# Designing a minibinder against archaeal ribosomal protein uL24

The target was the large ribosomal subunit protein uL24 from Archaea.

Target sequence: MNNKFSSQWNRSTQTRKQRKYRHNAPLNVRQRFLAAPLAEALRKKYGKRTAQVRKGDTVTILRGQFNKHKGKVDRVDIKRSRIFIEGAQTIKRDGSKILYPIHASKVRIEDLVLEDKKRKAMFEVKK

Starting binder sequence: DEKLLYEYELQMINIVIRGVRKGYSKREIIRRLRRFYRLAISKVGDPEIIRELTDFYRFAVRIVLQ

In silico complex, binder last:
Amino acid sequence: MNNKFSSQWNRSTQTRKQRKYRHNAPLNVRQRFLAAPLAEALRKKYGKRTAQVRKGDTVTILRGQFNKHKGKVDRVDIKRSRIFIEGAQTIKRDGSKILYPIHASKVRIEDLVLEDKKRKAMFEVKK
Amino acid sequence: DEKLLYEYELQMINIVIRGVRKGYSKREIIRRLRRFYRLAISKVGDPEIIRELTDFYRFAVRIVLQ
């Protein structure tokens, strides 16, 4: 029956799970692009190296034109995997100011907002 | 141009998404990212935009390798 690597029927079951994972892949992948390293104090406190950036987190920009700027995250664009940080803005041609979109690889999280119960559970404090 | 930069960065994200959905290996996804990256920088003359694309390409590779 399964001389062709005997696991075809078992692979059918795993393929169904893989199809569900692949179907959800856009959000999972986009969320990975929103992960930023935690500052050393936070890594020591929570035992995690990275976290998905959320609105209200305090971050420091590590590269680019806003290097060393520290500010609160104003919003997160999940579809484009960009974050927008208070004080990190550019001027459009018409003179209006807009927040400059920054990807998470350029920032470090200095302080976490843990008011969401689901997020808070992810960062169980070490005893 | 800033609009073009954002479009290319979104296409790199989509390459990763499509590769995961199709079950491609990490190596194959990275190969496709590199191919697109090389095409994108060949079409862009602005050194600043090329630097931004390069930074994002390297970030995308790191995401795939996780």

All structures and binding effects described here came from computer predictions, and none was measured.

## Helix 3, from the target's Lys106 to Phe33

The first design changed the binder's glutamate 52 to arginine, and predicted affinity was lower than at the start. Glu52, in helix 3, had formed a salt bridge with the target's Lys106. Arginine put a positive charge beside that lysine, probably turning attraction into repulsion. The starting sequence remained the best design so far.

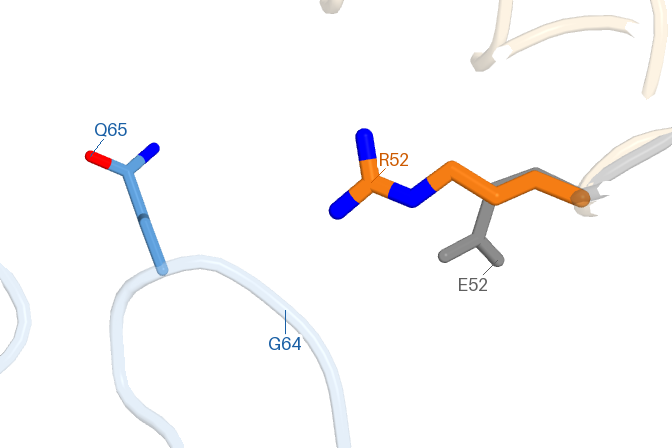
Glutamate 52 to arginine near the target's Gly64 and Gln65, with the old binder laid onto the new pose, the old side chain gray, the new one orange and target residues blue. The close-ups each come from a single predicted structure, whose polar contacts are dashed; the text counts only contacts that most of the models share.

Mutating phenylalanine 56 to isoleucine together with isoleucine 63 to valine weakened predicted binding. Phe56 had rested against the target's Phe33 and His103, and Ile63 against its Arg32 and Phe33. Shrinking both may have left Phe33 poorly covered, but the new complex was too uncertain for its contacts to be interpreted. Neither mutation was kept.

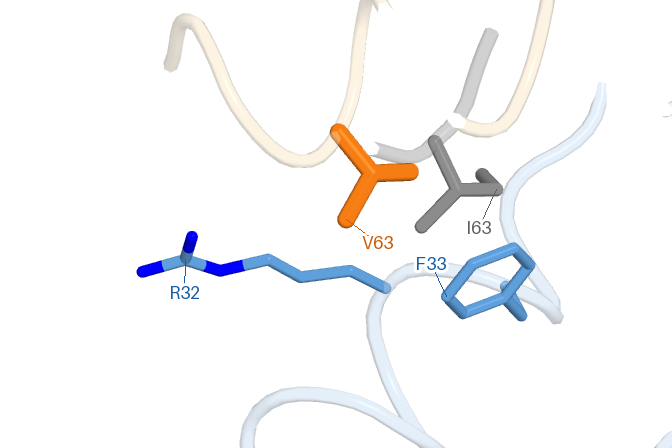
Isoleucine 63 to valine, with the target's Arg32 and Phe33.

## Helix 1 along the target's Val29 and Arg30

With valine 16 changed to alanine and isoleucine 17 to glutamate, predicted affinity was about the same. The binder's position 16 exchanged the target's Val29 for Phe33. Ile17 had lain across the target's Pro26, Val29 and Arg30, whereas Glu17 only grazed the last two. A new hydrogen bond from the binder's Asn14 to Arg30 may have offset the lost packing. The pair was not carried forward.

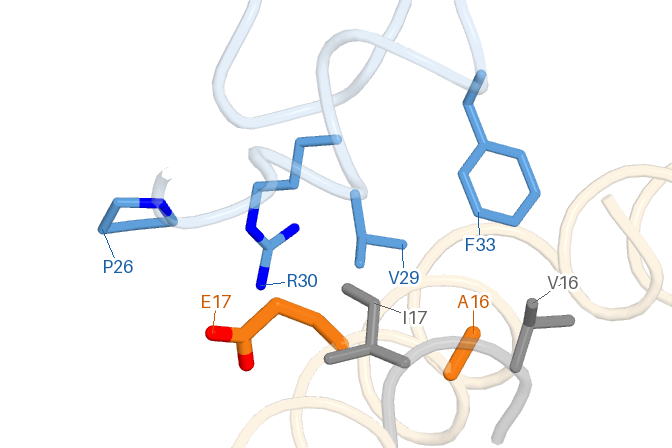
Isoleucine 17 to glutamate and valine 16 to alanine, with the target's Pro26, Val29, Arg30 and Phe33.

Isoleucine 17 to glutamine, on its own, left the modelled interface about as good as before. Gln17 gave up the target's Val29 but still touched Pro26 and Arg30, and it hydrogen-bonded to the arginine. This position apparently accepted polar as well as hydrophobic contact. Isoleucine stayed.

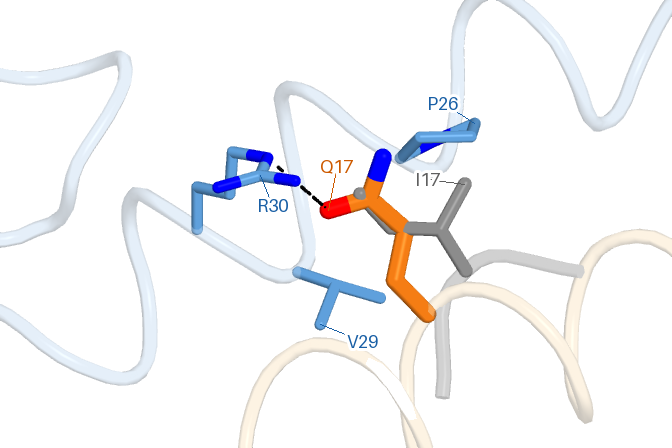
Isoleucine 17 to glutamine, with the target's Pro26, Val29 and Arg30.

The next design changed leucine 10 to glutamine, and predicted binding was stronger. Leu10 had simply leaned on the target's Arg80. Gln10 hydrogen-bonded to the Arg80 backbone and to the target's Arg30, which the binder's Ile13 now also touched. An amide can both donate and accept hydrogen bonds, which probably suited this polar patch better than leucine did. This became the best design so far.

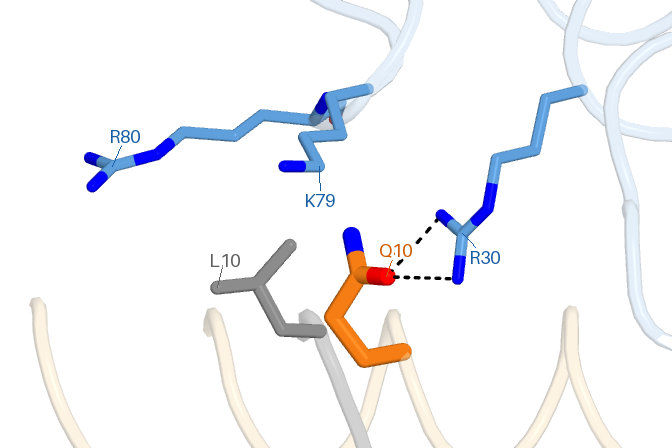
Leucine 10 to glutamine, with the target's Arg30, Lys79 and Arg80.

## Both helices around the target's Val29 and Phe33

Combining glutamate 52 to arginine with isoleucine 63 to arginine made predicted affinity much lower, and both were discarded. The binder's Arg52 traded the salt bridge to the target's Lys106 for a hydrogen bond to Tyr100. The binder's Arg63 kept its place against the target's Arg32 and Phe33 and reached the backbone of Arg32 and Ala35. Extra positive charge on this basic surface may have outweighed the new hydrogen bonds, though each mutation's share was unknown.

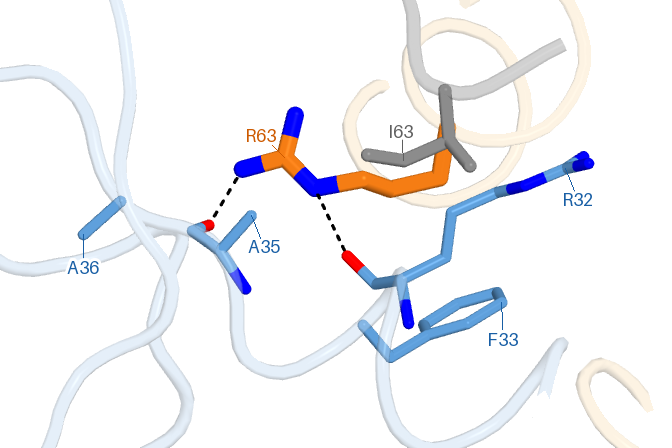
Isoleucine 63 to arginine, with the target's Arg32, Phe33, Ala35 and Ala36.

When isoleucine 63 was changed to methionine, the modelled interface deteriorated. Methionine touched the same target residues, Arg32 and Phe33, so the contacts offered no explanation. A compact, branched side chain may have fitted better than a long, flexible one. The mutation was dropped.

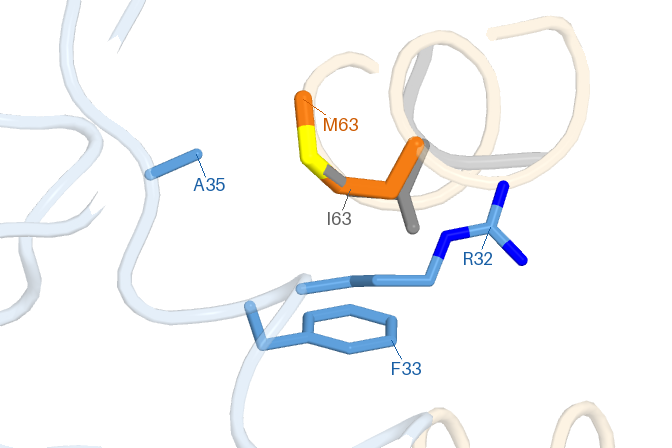
Isoleucine 63 to methionine, with the target's Arg32, Phe33 and Ala35.

Valine 20 to leucine, in helix 1, gave weaker predicted binding and was set aside. Val20 had only brushed the target's Val29, while leucine made fuller contact. However, the binder's Gln10 lost its hydrogen bond to the target's Arg30, suggesting that the added bulk shifted the helix.

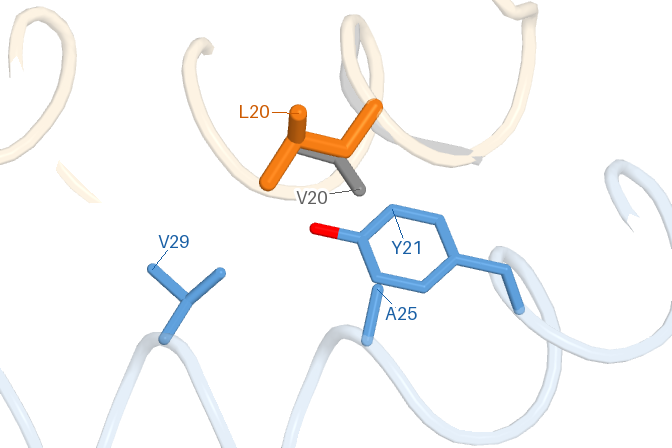
Valine 20 to leucine near the target's Tyr21, Ala25 and Val29, with the old binder laid onto the new pose.

Predicted affinity was lower after isoleucine 13 was mutated to threonine. Ile13 had spanned the target's Arg30 and Phe33, but the smaller, more polar threonine reached only Phe33. The binder's Gln10 also lost its hydrogen bonds, and its Val16 left the target's Val29. Ile13 seemed to help seat helix 1, and it was retained.

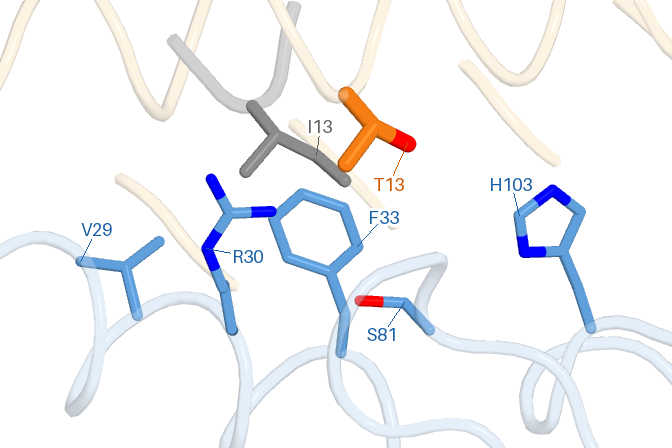
Isoleucine 13 to threonine, with the target's Val29, Arg30, Phe33, Ser81 and His103.

A design with glutamine 10 to leucine and aspartate 55 to alanine had weaker predicted binding. Leu10 again lay against the target's Arg80, without glutamine's hydrogen bonds. Ala55, in helix 3, lost aspartate's salt bridge to the target's Arg63, which the binder's Glu52 took over by leaving Lys106. The earlier comparison at position 10 suggested that leucine contributed to the loss, but alanine's effect could not be separated. Neither was adopted.

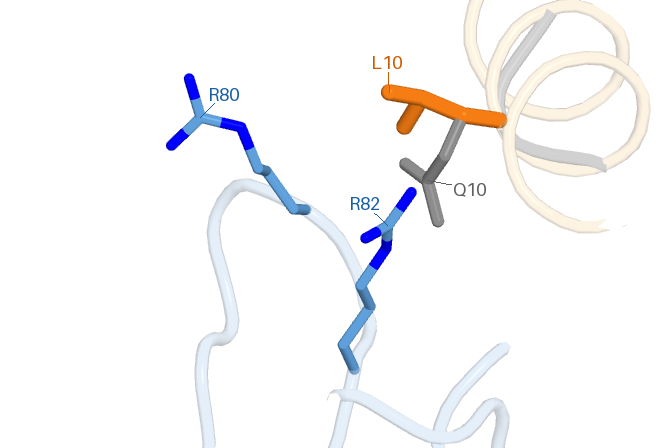
Glutamine 10 to leucine near the target's Arg80 and Arg82, with the old binder laid onto the new pose.

Changing phenylalanine 59 to methionine made the modelled interface deteriorate. Both side chains lay against the target's Phe33 and Ser105, so the contacts alone did not explain it. A flat, rigid ring plausibly matched Phe33 better than a flexible chain did. Phe59 stayed.

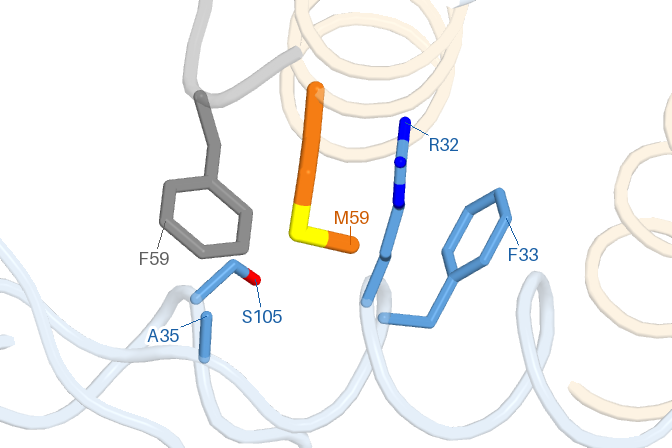
Phenylalanine 59 to methionine, with the target's Arg32, Phe33, Ala35 and Ser105.

Phenylalanine 59 to glutamate lowered predicted affinity and was not kept. Glu59 still reached the target's Ser105 but lost Phe33. Even on a basic target, a negative charge appeared to be a poor substitute for an aromatic ring at this hydrophobic spot.

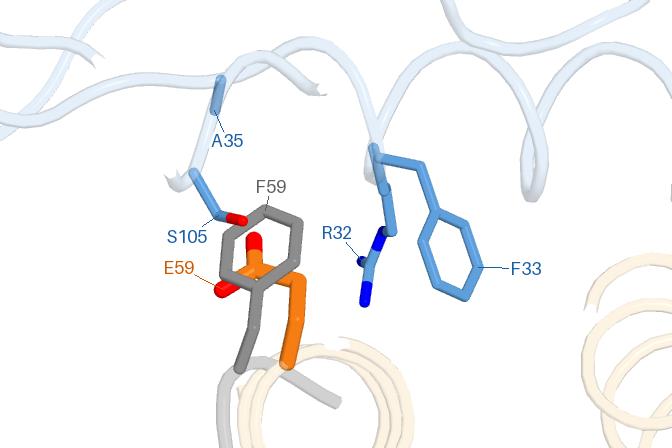
Phenylalanine 59 to glutamate, with the target's Arg32, Phe33, Ala35 and Ser105.

## The target's His103 loop and its neighbours

Tyrosine 6 to phenylalanine came together with isoleucine 63 to valine, and predicted affinity was higher. Tyr6, in helix 1, had rested on the target's Arg80 and Arg82. Phe6 lay against Arg82 and Tyr100, with a backbone hydrogen bond to Arg82, while Val63 kept the target's Arg32 and Phe33. Removing the hydroxyl may have let the ring settle differently, although the binder's Gln10 lost its hydrogen bonds. Neither mutation could be credited alone, and both entered the best design so far.

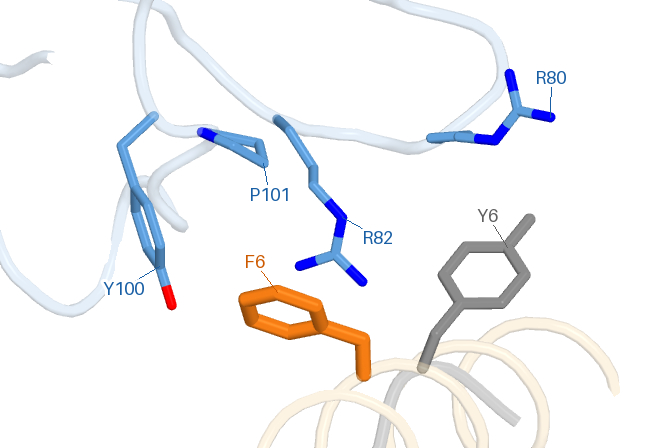
Tyrosine 6 to phenylalanine, with the target's Arg80, Arg82, Tyr100 and Pro101.

On this background, phenylalanine 59 to methionine weakened predicted binding. Met59 preserved contact with the target's Phe33 and Ser105. Elsewhere, the binder's Phe6 left the target's Tyr100 and its Gln10 regained Arg30. These mixed changes gave no clear cause beyond the missing ring, and the mutation was discarded.

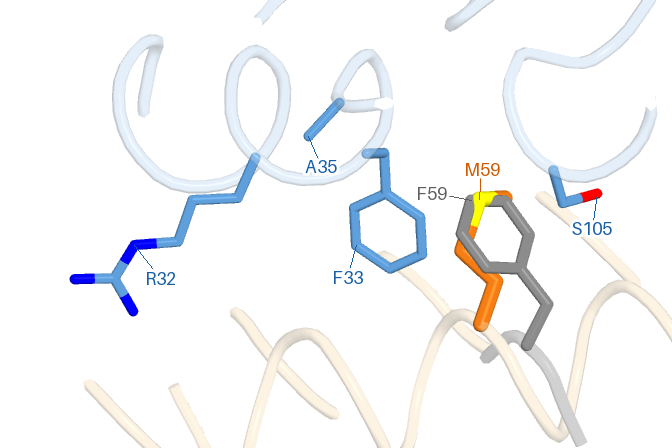
Phenylalanine 59 to methionine, with the target's Arg32, Phe33, Ala35 and Ser105.

Aspartate 55 to arginine improved the modelled interface. Asp55 had formed a salt bridge with the target's Arg63, and Arg55 lay against that residue despite their like charges. Arginines can stack, but this contact hardly explained the gain. A wider rearrangement may have mattered more: the binder's Phe6 moved from the target's Tyr100 to Ile102 and His103, and its Glu9 gained a salt bridge to Lys106. This became the best design so far.

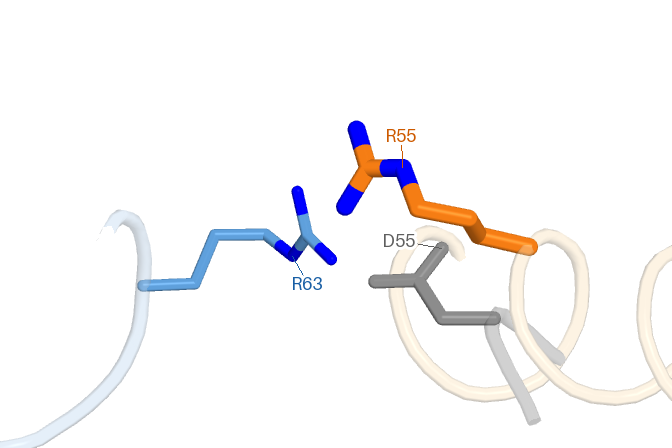
Aspartate 55 to arginine, with the target's Arg63.

With Arg55 in place, phenylalanine 59 to methionine made predicted affinity much lower. Met59 touched the target's Phe33 but no longer Ser105. Helix 1 suffered too, as Phe6, Gln10 and Ile13 lost contacts with the target's Ile102, His103 and Ser81, respectively. The ring at position 59 seemed to steady both helices, and it was retained.

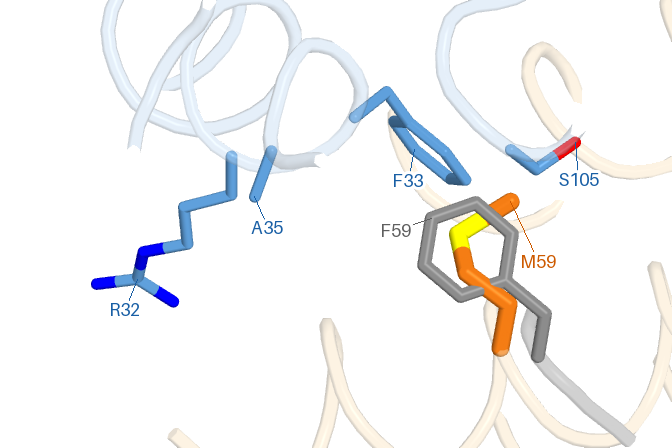
Phenylalanine 59 to methionine, with the target's Arg32, Phe33, Ala35 and Ser105.

## The target's Pro26 to Phe33 helix

Pairing isoleucine 17 to valine with phenylalanine 59 to methionine gave far weaker predicted binding. Val17 kept the target's Arg30 but lost Val29, and Met59 stayed on Phe33 while exchanging Ser105 for His103. The binder's Glu9 and Gln10 lost their hydrogen bonds to His103. Methionine alone had caused a similarly large drop, making it the likelier cause. Neither mutation was kept.

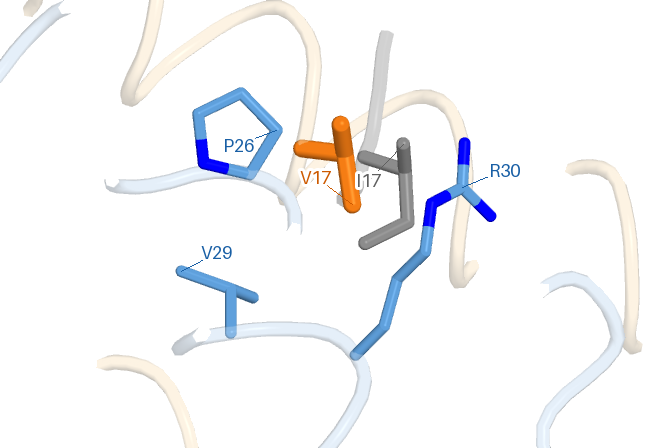
Isoleucine 17 to valine, with the target's Pro26, Val29 and Arg30.

Isoleucine 17 to valine with arginine 21 to glutamate left predicted affinity essentially unchanged. Val17 again touched only the target's Arg30, and the binder's position 21 rested on Pro26 with either charge. This end of helix 1 appeared tolerant, and the pair was not carried forward.

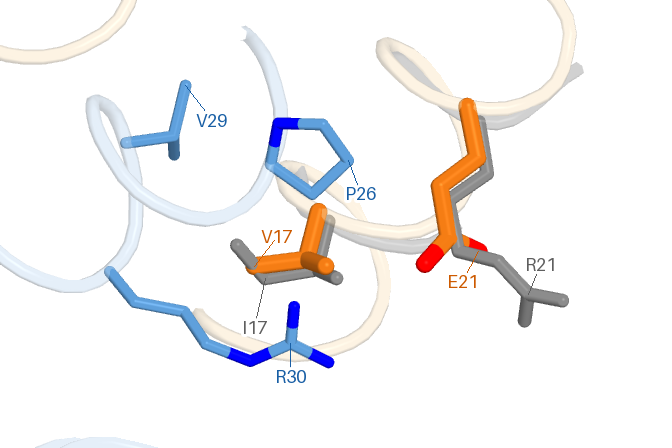
Isoleucine 17 to valine and arginine 21 to glutamate, with the target's Pro26, Val29 and Arg30.

## The whole interface

The best design overall carried tyrosine 6 to phenylalanine, leucine 10 to glutamine, aspartate 55 to arginine and isoleucine 63 to valine. Its predicted binding was far stronger than at the start, and its interface was modelled with confidence.

Final binder sequence: DEKLLFEYEQQMINIVIRGVRKGYSKREIIRRLRRFYRLAISKVGDPEIIRELTRFYRFAVRVVLQ

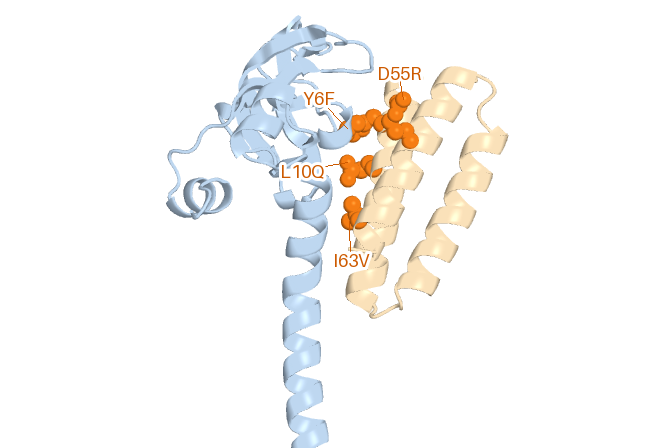
The final complex, with the target pale blue, the binder pale orange and the side chains that differ from the start as orange spheres.

The predictions favored a hydrophobic cluster around the target's Phe33, supplied by the binder's Ile13, Val16, Phe56, Phe59, Ala60 and Val63. The clearest preference was for phenylalanine at position 59, alongside isoleucine at 13 and a compact, branched side chain at 63. Phe56 and Val63 were never tested in isolation.

Around the target's His103, the favored arrangement had the binder's Phe6 against the loop, Gln10 hydrogen-bonding to His103 and the Arg80 backbone, and Glu9 paired with Lys106. Beside the target's Arg63, the predictions preferred glutamate at binder position 52 but arginine at 55, so charge had to be judged site by site. Binder positions 17 and 21 appeared forgiving.

The changes to avoid, on these predictions, were methionine or glutamate at binder position 59, threonine at 13, leucine at 10 or 20, arginine at 52, and long, flexible side chains at 63.